# A helical minibinder against a bacterial ADP-ribosyltransferase family protein

The target is a bacterial protein of the HYD1 signature containing ADP-ribosyltransferase family.

Target sequence: MAGFEPSVSLGTAPKGTTLYHYTNQKGLNGILESKEIWPSLKANNPKDARFGDGHYLSDIKPGTKSPKELALSFVRVPNQHKFTHFVEIDVSGLEIHQGVNRKDVFIIFGNQNLDISNRIVSSGKVECG

Starting binder, 72 residues: SAERERELEELARKLRRRIRRARRALRRAGRRLRREGSEEARARYRHVKRALIQAEMDLESHNDDAAYLRAQ

Modelled complex:
Amino acid sequence: MAGFEPSVSLGTAPKGTTLYHYTNQKGLNGILESKEIWPSLKANNPKDARFGDGHYLSDIKPGTKSPKELALSFVRVPNQHKFTHFVEIDVSGLEIHQGVNRKDVFIIFGNQNLDISNRIVSSGKVECG
Amino acid sequence: SAERERELEELARKLRRRIRRARRALRRAGRRLRREGSEEARARYRHVKRALIQAEMDLESHNDDAAYLRAQ
Repeated sequence: MAGFEPSVSLGTAPKGTTLYHYTNQKGLNGILESKEIWPSLKANNPKDARFGDGHYLSDIKPGTKSPKELALSFVRVPNQHKFTHFVEIDVSGLEIHQGVNRKDVFIIFGNQNLDISNRIVSSGKVECG
Repeated sequence: SAERERELEELARKLRRRIRRARRALRRAGRRLRREGSEEARARYRHVKRALIQAEMDLESHNDDAAYLRAQ
């Protein structure tokens, strides 16, 4: 039976709550140009939407895990090229879910683009020493 | 396994089809933008360009994953 990994609603994110969207250089360039993040869809790539269709975020601070470690955490394949860059996003007022067995994974469910033009706090390359 | 390999190839084919569709849509949006020059045509062009970039990223990521799994 095909199913999604379990998640739990945390309700509406309080003012000042920020989370990180991890991506690669091409993805970061596109996000900064459009001021949107595009959802991960099971129909496009099931490995990217393990909890369901939506926007995947994390509370892992950039630099505390290498790109390979991030990939192992998020997709269980150590693809060092997938999560090399980040965008820090103010998620105030959005409905946030958290992975039950993956506490560092947060999801905003939906199949529509998320406008972040007024939500970008910082962005950059993952630098892990 | 043979089943794993078939699944990897199927997803790659699906992603390549998605890229082909996005490239066609980008060409159409580009022609419209050149013809009309409107902000609506420009916004559509940006949207389709982003979709193509996302599809290309998805295929690139899939190929990296497949390379890892094949090397085990």

The target site comprises a helical stretch from Lys26 to Ser34, the nearby Trp38, a largely polar segment from Ala43 to Asp48, and a loop from Val77 to Lys82. All structures and effects are computed rather than measured, and each effect reflects how a predicted interface is rated.

## 1. R50Y

Binding under R50Y is predicted to be preserved. On binder helix 2, tyrosine covers target Gly30 and Trp38 as arginine does, and also reaches Ser34. The positive charge seems dispensable, but the ring offers no advantage. The starting design remains the parent sequence, which is replaced only when a variant improves on it.

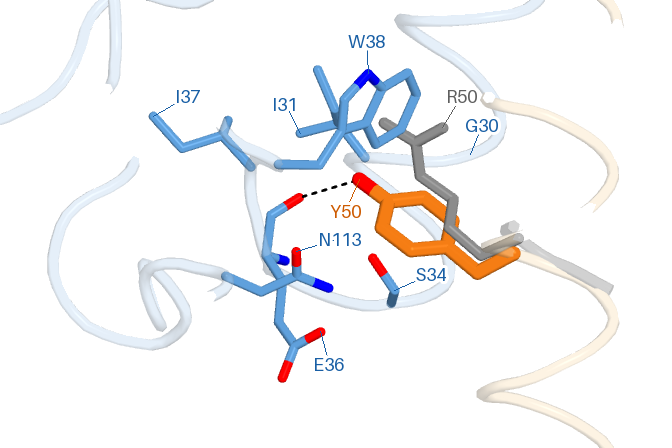
R50Y, with the old side chain gray, the new one orange, and target residues including Gly30, Ser34 and Trp38 blue. Here and below, any dashes link polar atoms that lie close in one sampled model; a bond that most other predictions lack is treated as absent in the text.

## 2. L11N/D65V

If tested, L11N/D65V should come out behind the parent sequence. Leu11, on binder helix 1, only grazes the target, whereas Asp65, on helix 2, forms a salt bridge with target Lys47 and a hydrogen bond with Asn79. Valine can supply neither, although the variant has no reliable placement and either substitution could be responsible.

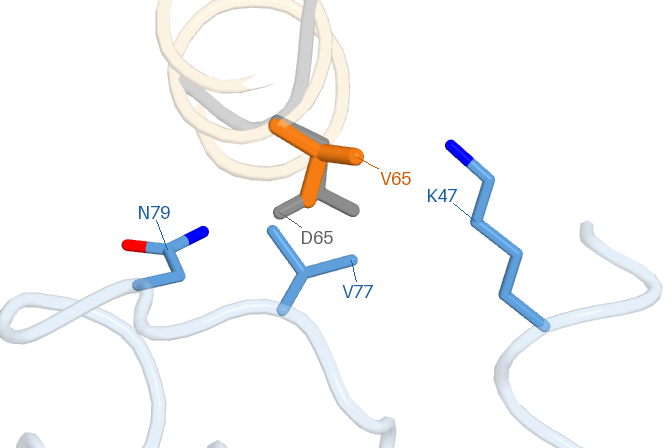
D65V laid onto the earlier design's pose, beside target Lys47, Val77 and Asn79.

## 3. L11F/D58P

The modelled interaction of L11F/D58P loses strength against the parent sequence. Replacing binder Asp58 removes a like charge near target Asp48, but proline tends to disrupt helices, and phenylalanine adds bulk near target Asn45 and Pro46. The binding geometry is too uncertain to separate these effects.

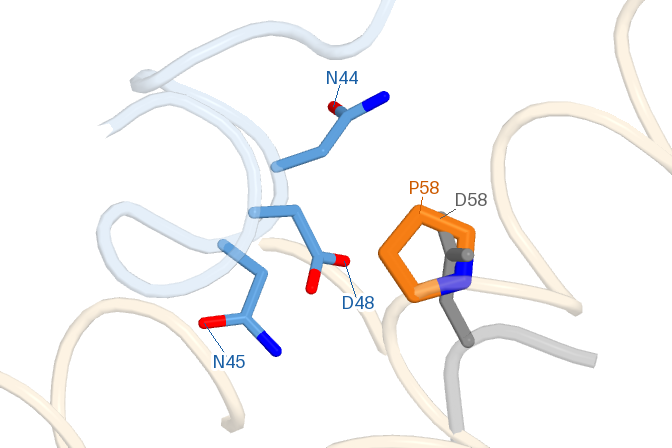
D58P with target Asn44, Asn45 and Asp48.

## 4. K49R/Q54H

K49R/Q54H is expected to outperform the parent sequence as a binder. On helix 2, Lys49 has no stable partner, while Arg49 forms a salt bridge with target Glu33. Binder Gln54 only brushes target Trp38, while His54 rests against it and forms a hydrogen bond. Either could help, and both substitutions are carried forward.

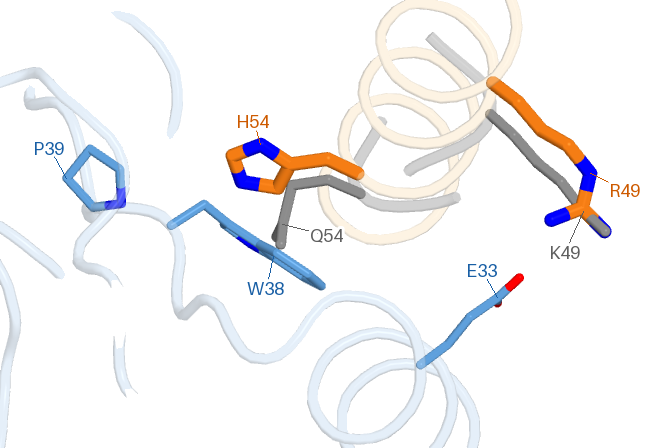
K49R/Q54H with target Glu33, Trp38 and Pro39.

## 5. R18S/D58L

Predicted binding under R18S/D58L is severely impaired. Serine is probably too short to reproduce the packing of binder Arg18 against target Asn44, and leucine brings a hydrocarbon beside the amides of target Asn44 and Asn45. Without a dependable model of the complex, both explanations are tentative.

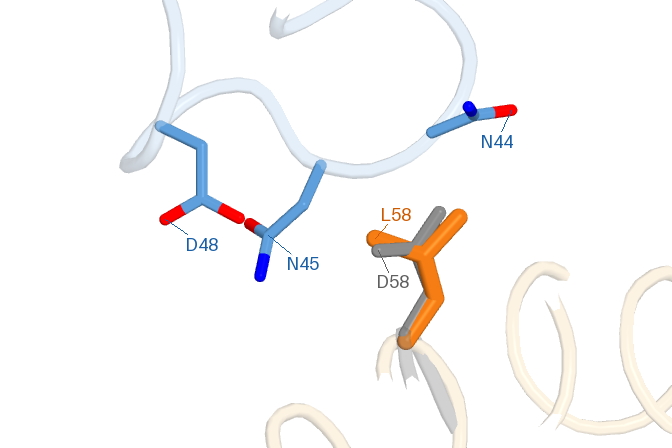
D58L with target Asn44, Asn45 and Asp48.

## 6. I53Y/D64N

In a test, I53Y/D64N should trail the parent sequence. Binder Ile53 lies against target Lys26, where tyrosine may be too bulky, and Asn64 removes a charge near target Asn79 and His81. The variant cannot be placed with confidence, leaving the cause open.

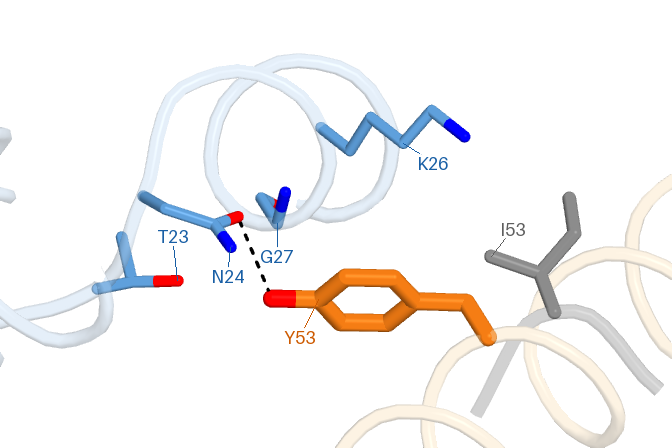
I53Y with target Thr23, Asn24, Lys26 and Gly27.

## 7. E60H

The computed interaction of E60H is weaker than that of the parent sequence. Binder Glu60 pairs with target Lys26, whereas the largely neutral histidine finds no lasting partner. The hydrogen bond from binder His54 to target Trp38 also disappears. The lost charge pair is the most direct explanation.

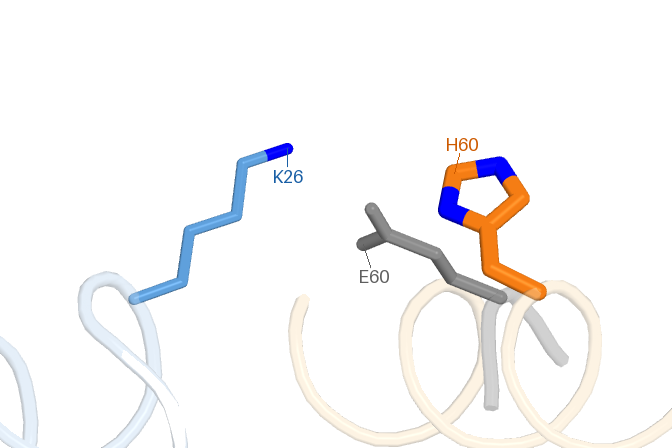
E60H with target Lys26.

## 8. R18K

With R18K, the parent sequence is expected to remain the better binder. Lysine keeps the charge but scarcely reaches target Asn44, suggesting that arginine's length and flat guanidinium group matter. New polar contacts form elsewhere, but binder Asp65 loses its hold on target Val77 and Asn79.

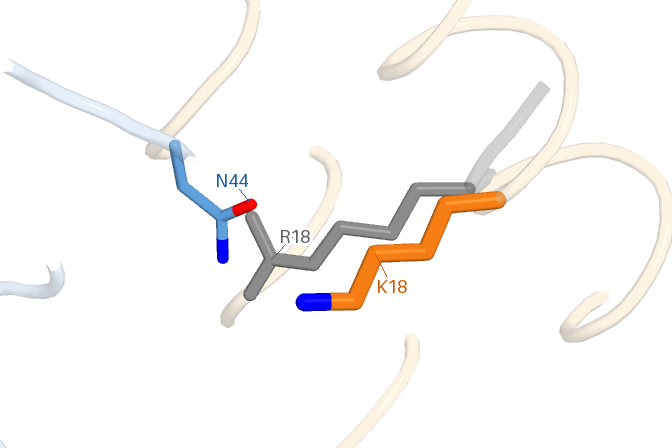
R18K with target Asn44.

## 9. L8E

Binding under L8E is predicted to be impaired. Binder Leu8, on helix 1, only skims target Lys47, while glutamate forms a salt bridge with it. Binder His54, however, loses its hydrogen bond to target Trp38. A peripheral ion pair may repay too little of the cost of shedding water.

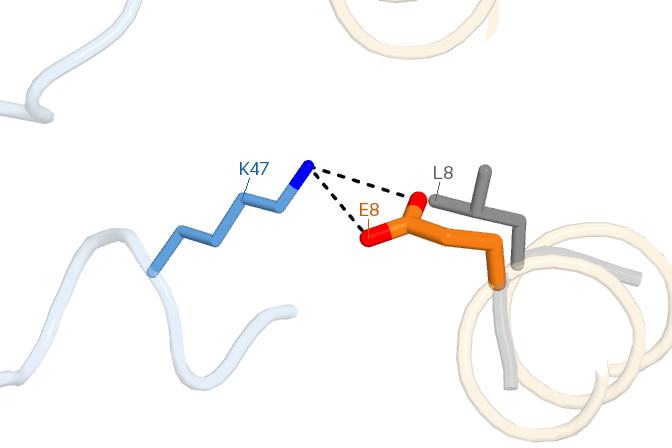
L8E with target Lys47.

## 10. L8R/L15I

If tested, L8R/L15I should fall behind the parent sequence. Both binder leucines make only glancing contacts. Arg8 could repel target Lys47, and Ile15, near target Asn44, is less suited to a helix than leucine. No trustworthy pose emerges to support either idea.

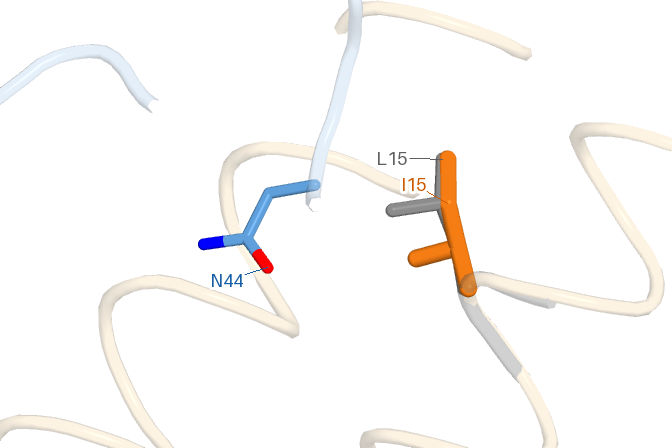
L15I with target Asn44.

## 11. R49Q

The modelled interaction of R49Q keeps the strength of the parent sequence. Glutamine gives up the salt bridge to target Glu33 at no evident cost, which suggests that binder His54 supplies more of the gain in variant 4. The parent sequence retains Arg49.

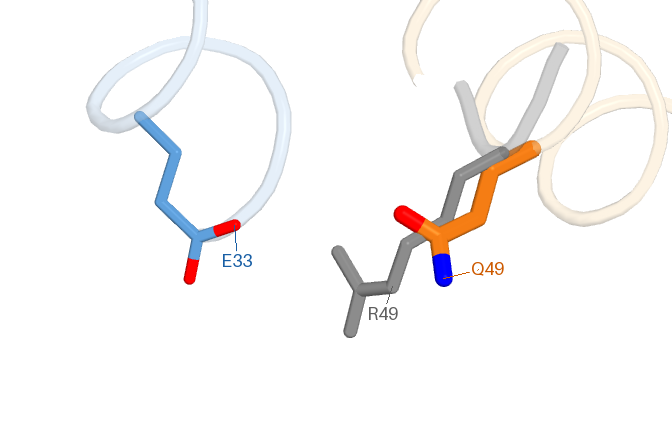
R49Q with target Glu33.

## 12. M57L/Y68L

Against M57L/Y68L, the parent sequence is predicted to be by far the better binder. Flexible binder Met57 fits against target Lys26, Gly27 and Trp38, while the ring of binder Tyr68 covers target Val77, Pro78 and Asn79. Branched leucine may fit either surface poorly, but the variant has no well-defined pose and neither substitution is isolated.

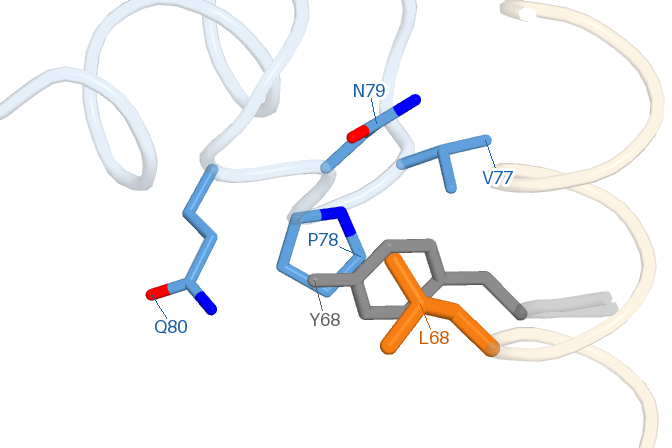
Y68L with target Val77, Pro78, Asn79 and Gln80.

## 13. R50A

Predicted binding under R50A is improved. Arginine lies against target Ser34 and Trp38, which alanine touches only lightly. Around target Asn44, binder Leu11 gains packing and Lys14 a hydrogen bond, while Arg18 loses contact. Since tyrosine here is neutral in effect, removing bulk may be what lets the helices settle differently. Ala50 is carried forward.

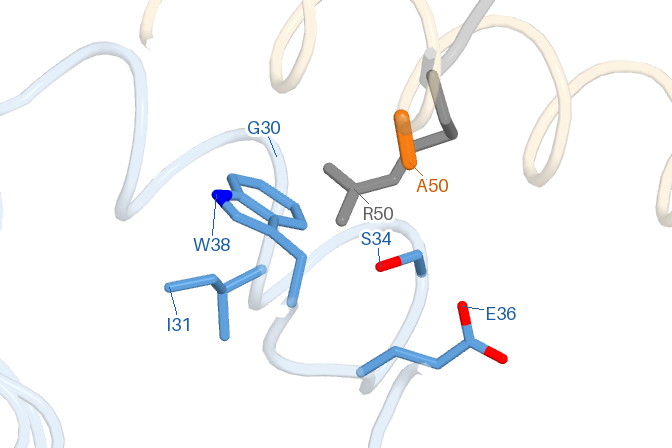
R50A with target Gly30, Ser34 and Trp38.

## 14. D58T/D64H

D58T/D64H should come out far behind the parent sequence if tested. Binder Asp58 and Asp64 now form hydrogen bonds with target Asn45 and His81, respectively. Thr58 barely reaches its partner, His64 bonds to target Asn79 instead, and binder Lys14 loses its bond to target Asn44. Added packing elsewhere apparently cannot compensate.

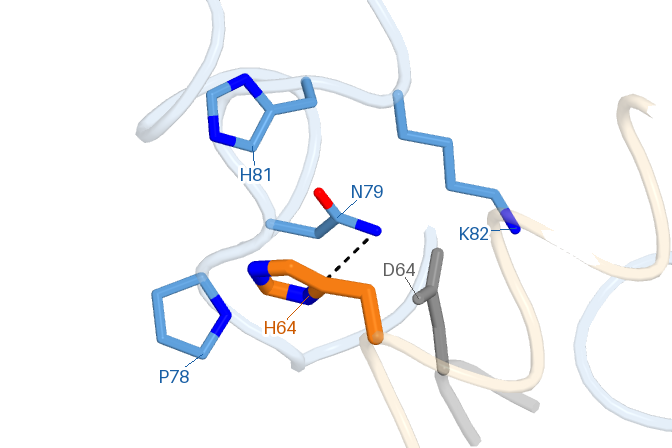
D64H with target Pro78, Asn79, His81 and Lys82.

## 15. L11V

The computed interaction of L11V loses much strength against the parent sequence. Unlike leucine, the shorter valine fails to reach target Asn44, and binder Lys14 and Leu15 lose their contacts with it too. Helix 1 seems to loosen, while binder Asp58 comes near the like charge of target Asp48.

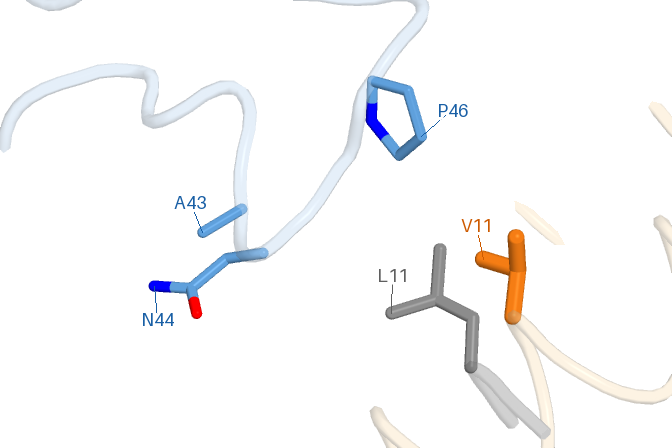
L11V with target Ala43, Asn44 and Pro46.

## 16. L15S

L15S is expected to bind better than the parent sequence. Serine gives up leucine's packing against target Asn44, but binder Arg18 returns to that residue and binder His62 bonds to its backbone. Binder Leu11 shifts onto target Pro46. The smaller side chain plausibly makes room for this arrangement, and Ser15 is kept.

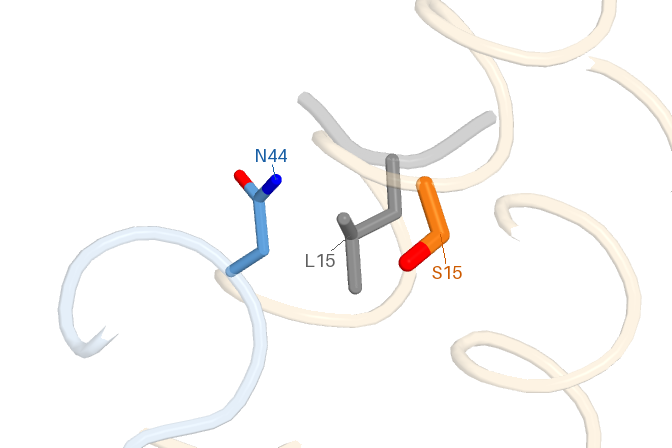
L15S with target Asn44.

## 17. A51G

Binding under A51G is predicted to improve. Neither residue at this helix 2 position contacts the target steadily, although binder His47 gains packing against target Glu36. Glycine usually destabilizes helices, and the contacts do not fully explain the benefit. Gly51 is carried forward.

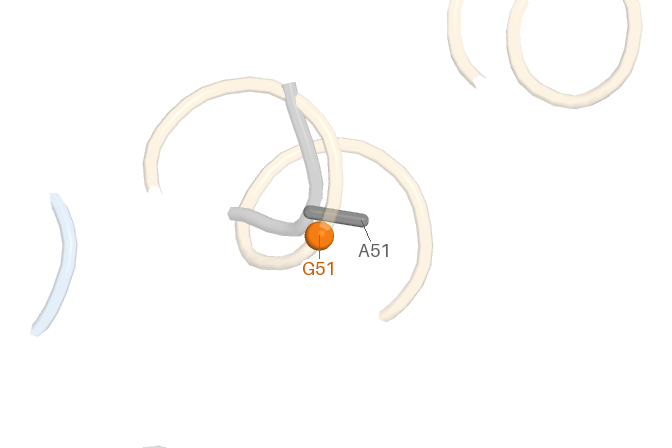
A51G, with no target residue close enough to be drawn.

## 18. H54Q/Y68F

If tested, H54Q/Y68F should rank behind the parent sequence. Binder Gln54 still lies against target Trp38 and adds a hydrogen bond to the backbone of target Pro39. Binder Phe68 lacks the hydroxyl but still covers target Val77 and Pro78. These contacts do not account for the decline.

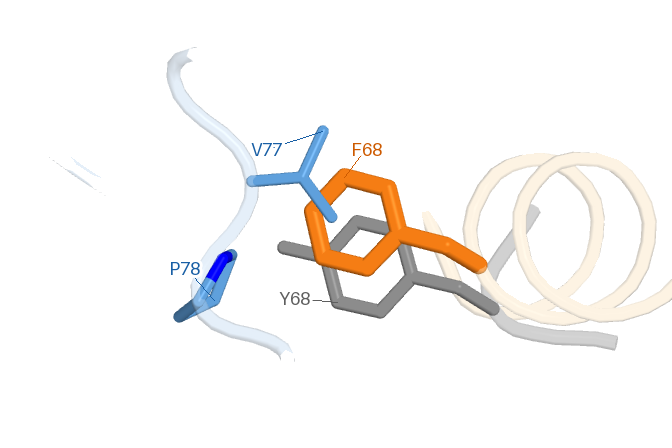
Y68F with target Val77 and Pro78.

## What the target wants from a binder

The best design is variant 17, which carries L15S/K49R/R50A/A51G/Q54H. Its interface is modelled with confidence, and its predicted binding is far better than that of the starting design.

Final sequence: SAERERELEELARKSRRRIRRARRALRRAGRRLRREGSEEARARYRHVRAGLIHAEMDLESHNDDAAYLRAQ

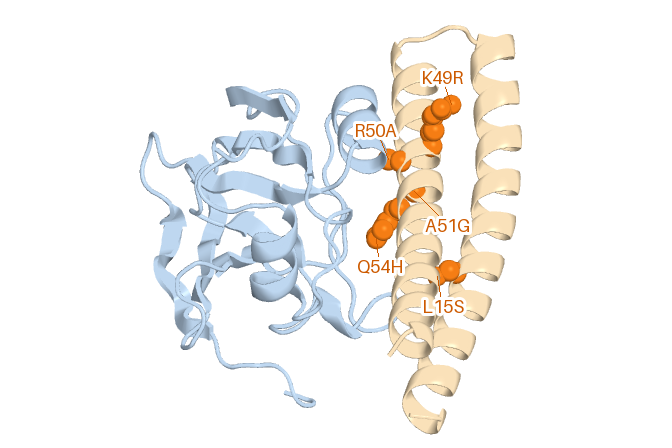
The final complex, with the target pale blue, the binder pale orange, and side chains that differ from the start as orange spheres.

The predictions favor a binder whose helix 2 carries most of the interface. Packing comes from Ile53 and Met57 against target Lys26, His54 against target Trp38, and aromatic Tyr68 over target Val77 and Pro78. Acidic side chains at binder positions 60 and 65 meet target Lys26 and Lys47, while binder Asp58 bonds to target Asn45. Of these preferences, only Glu60 is supported by a single substitution.

On helix 1, the predictions favor leucine at 11 and arginine at 18, long enough to reach target Pro46 and Asn44. They favor small residues at binder positions 15, 50 and 51, and tolerate glutamine at 49. They disfavor shortening residues 11 or 18, replacing the acid at 60 with histidine, and placing glutamate at 8, despite the salt bridge it adds.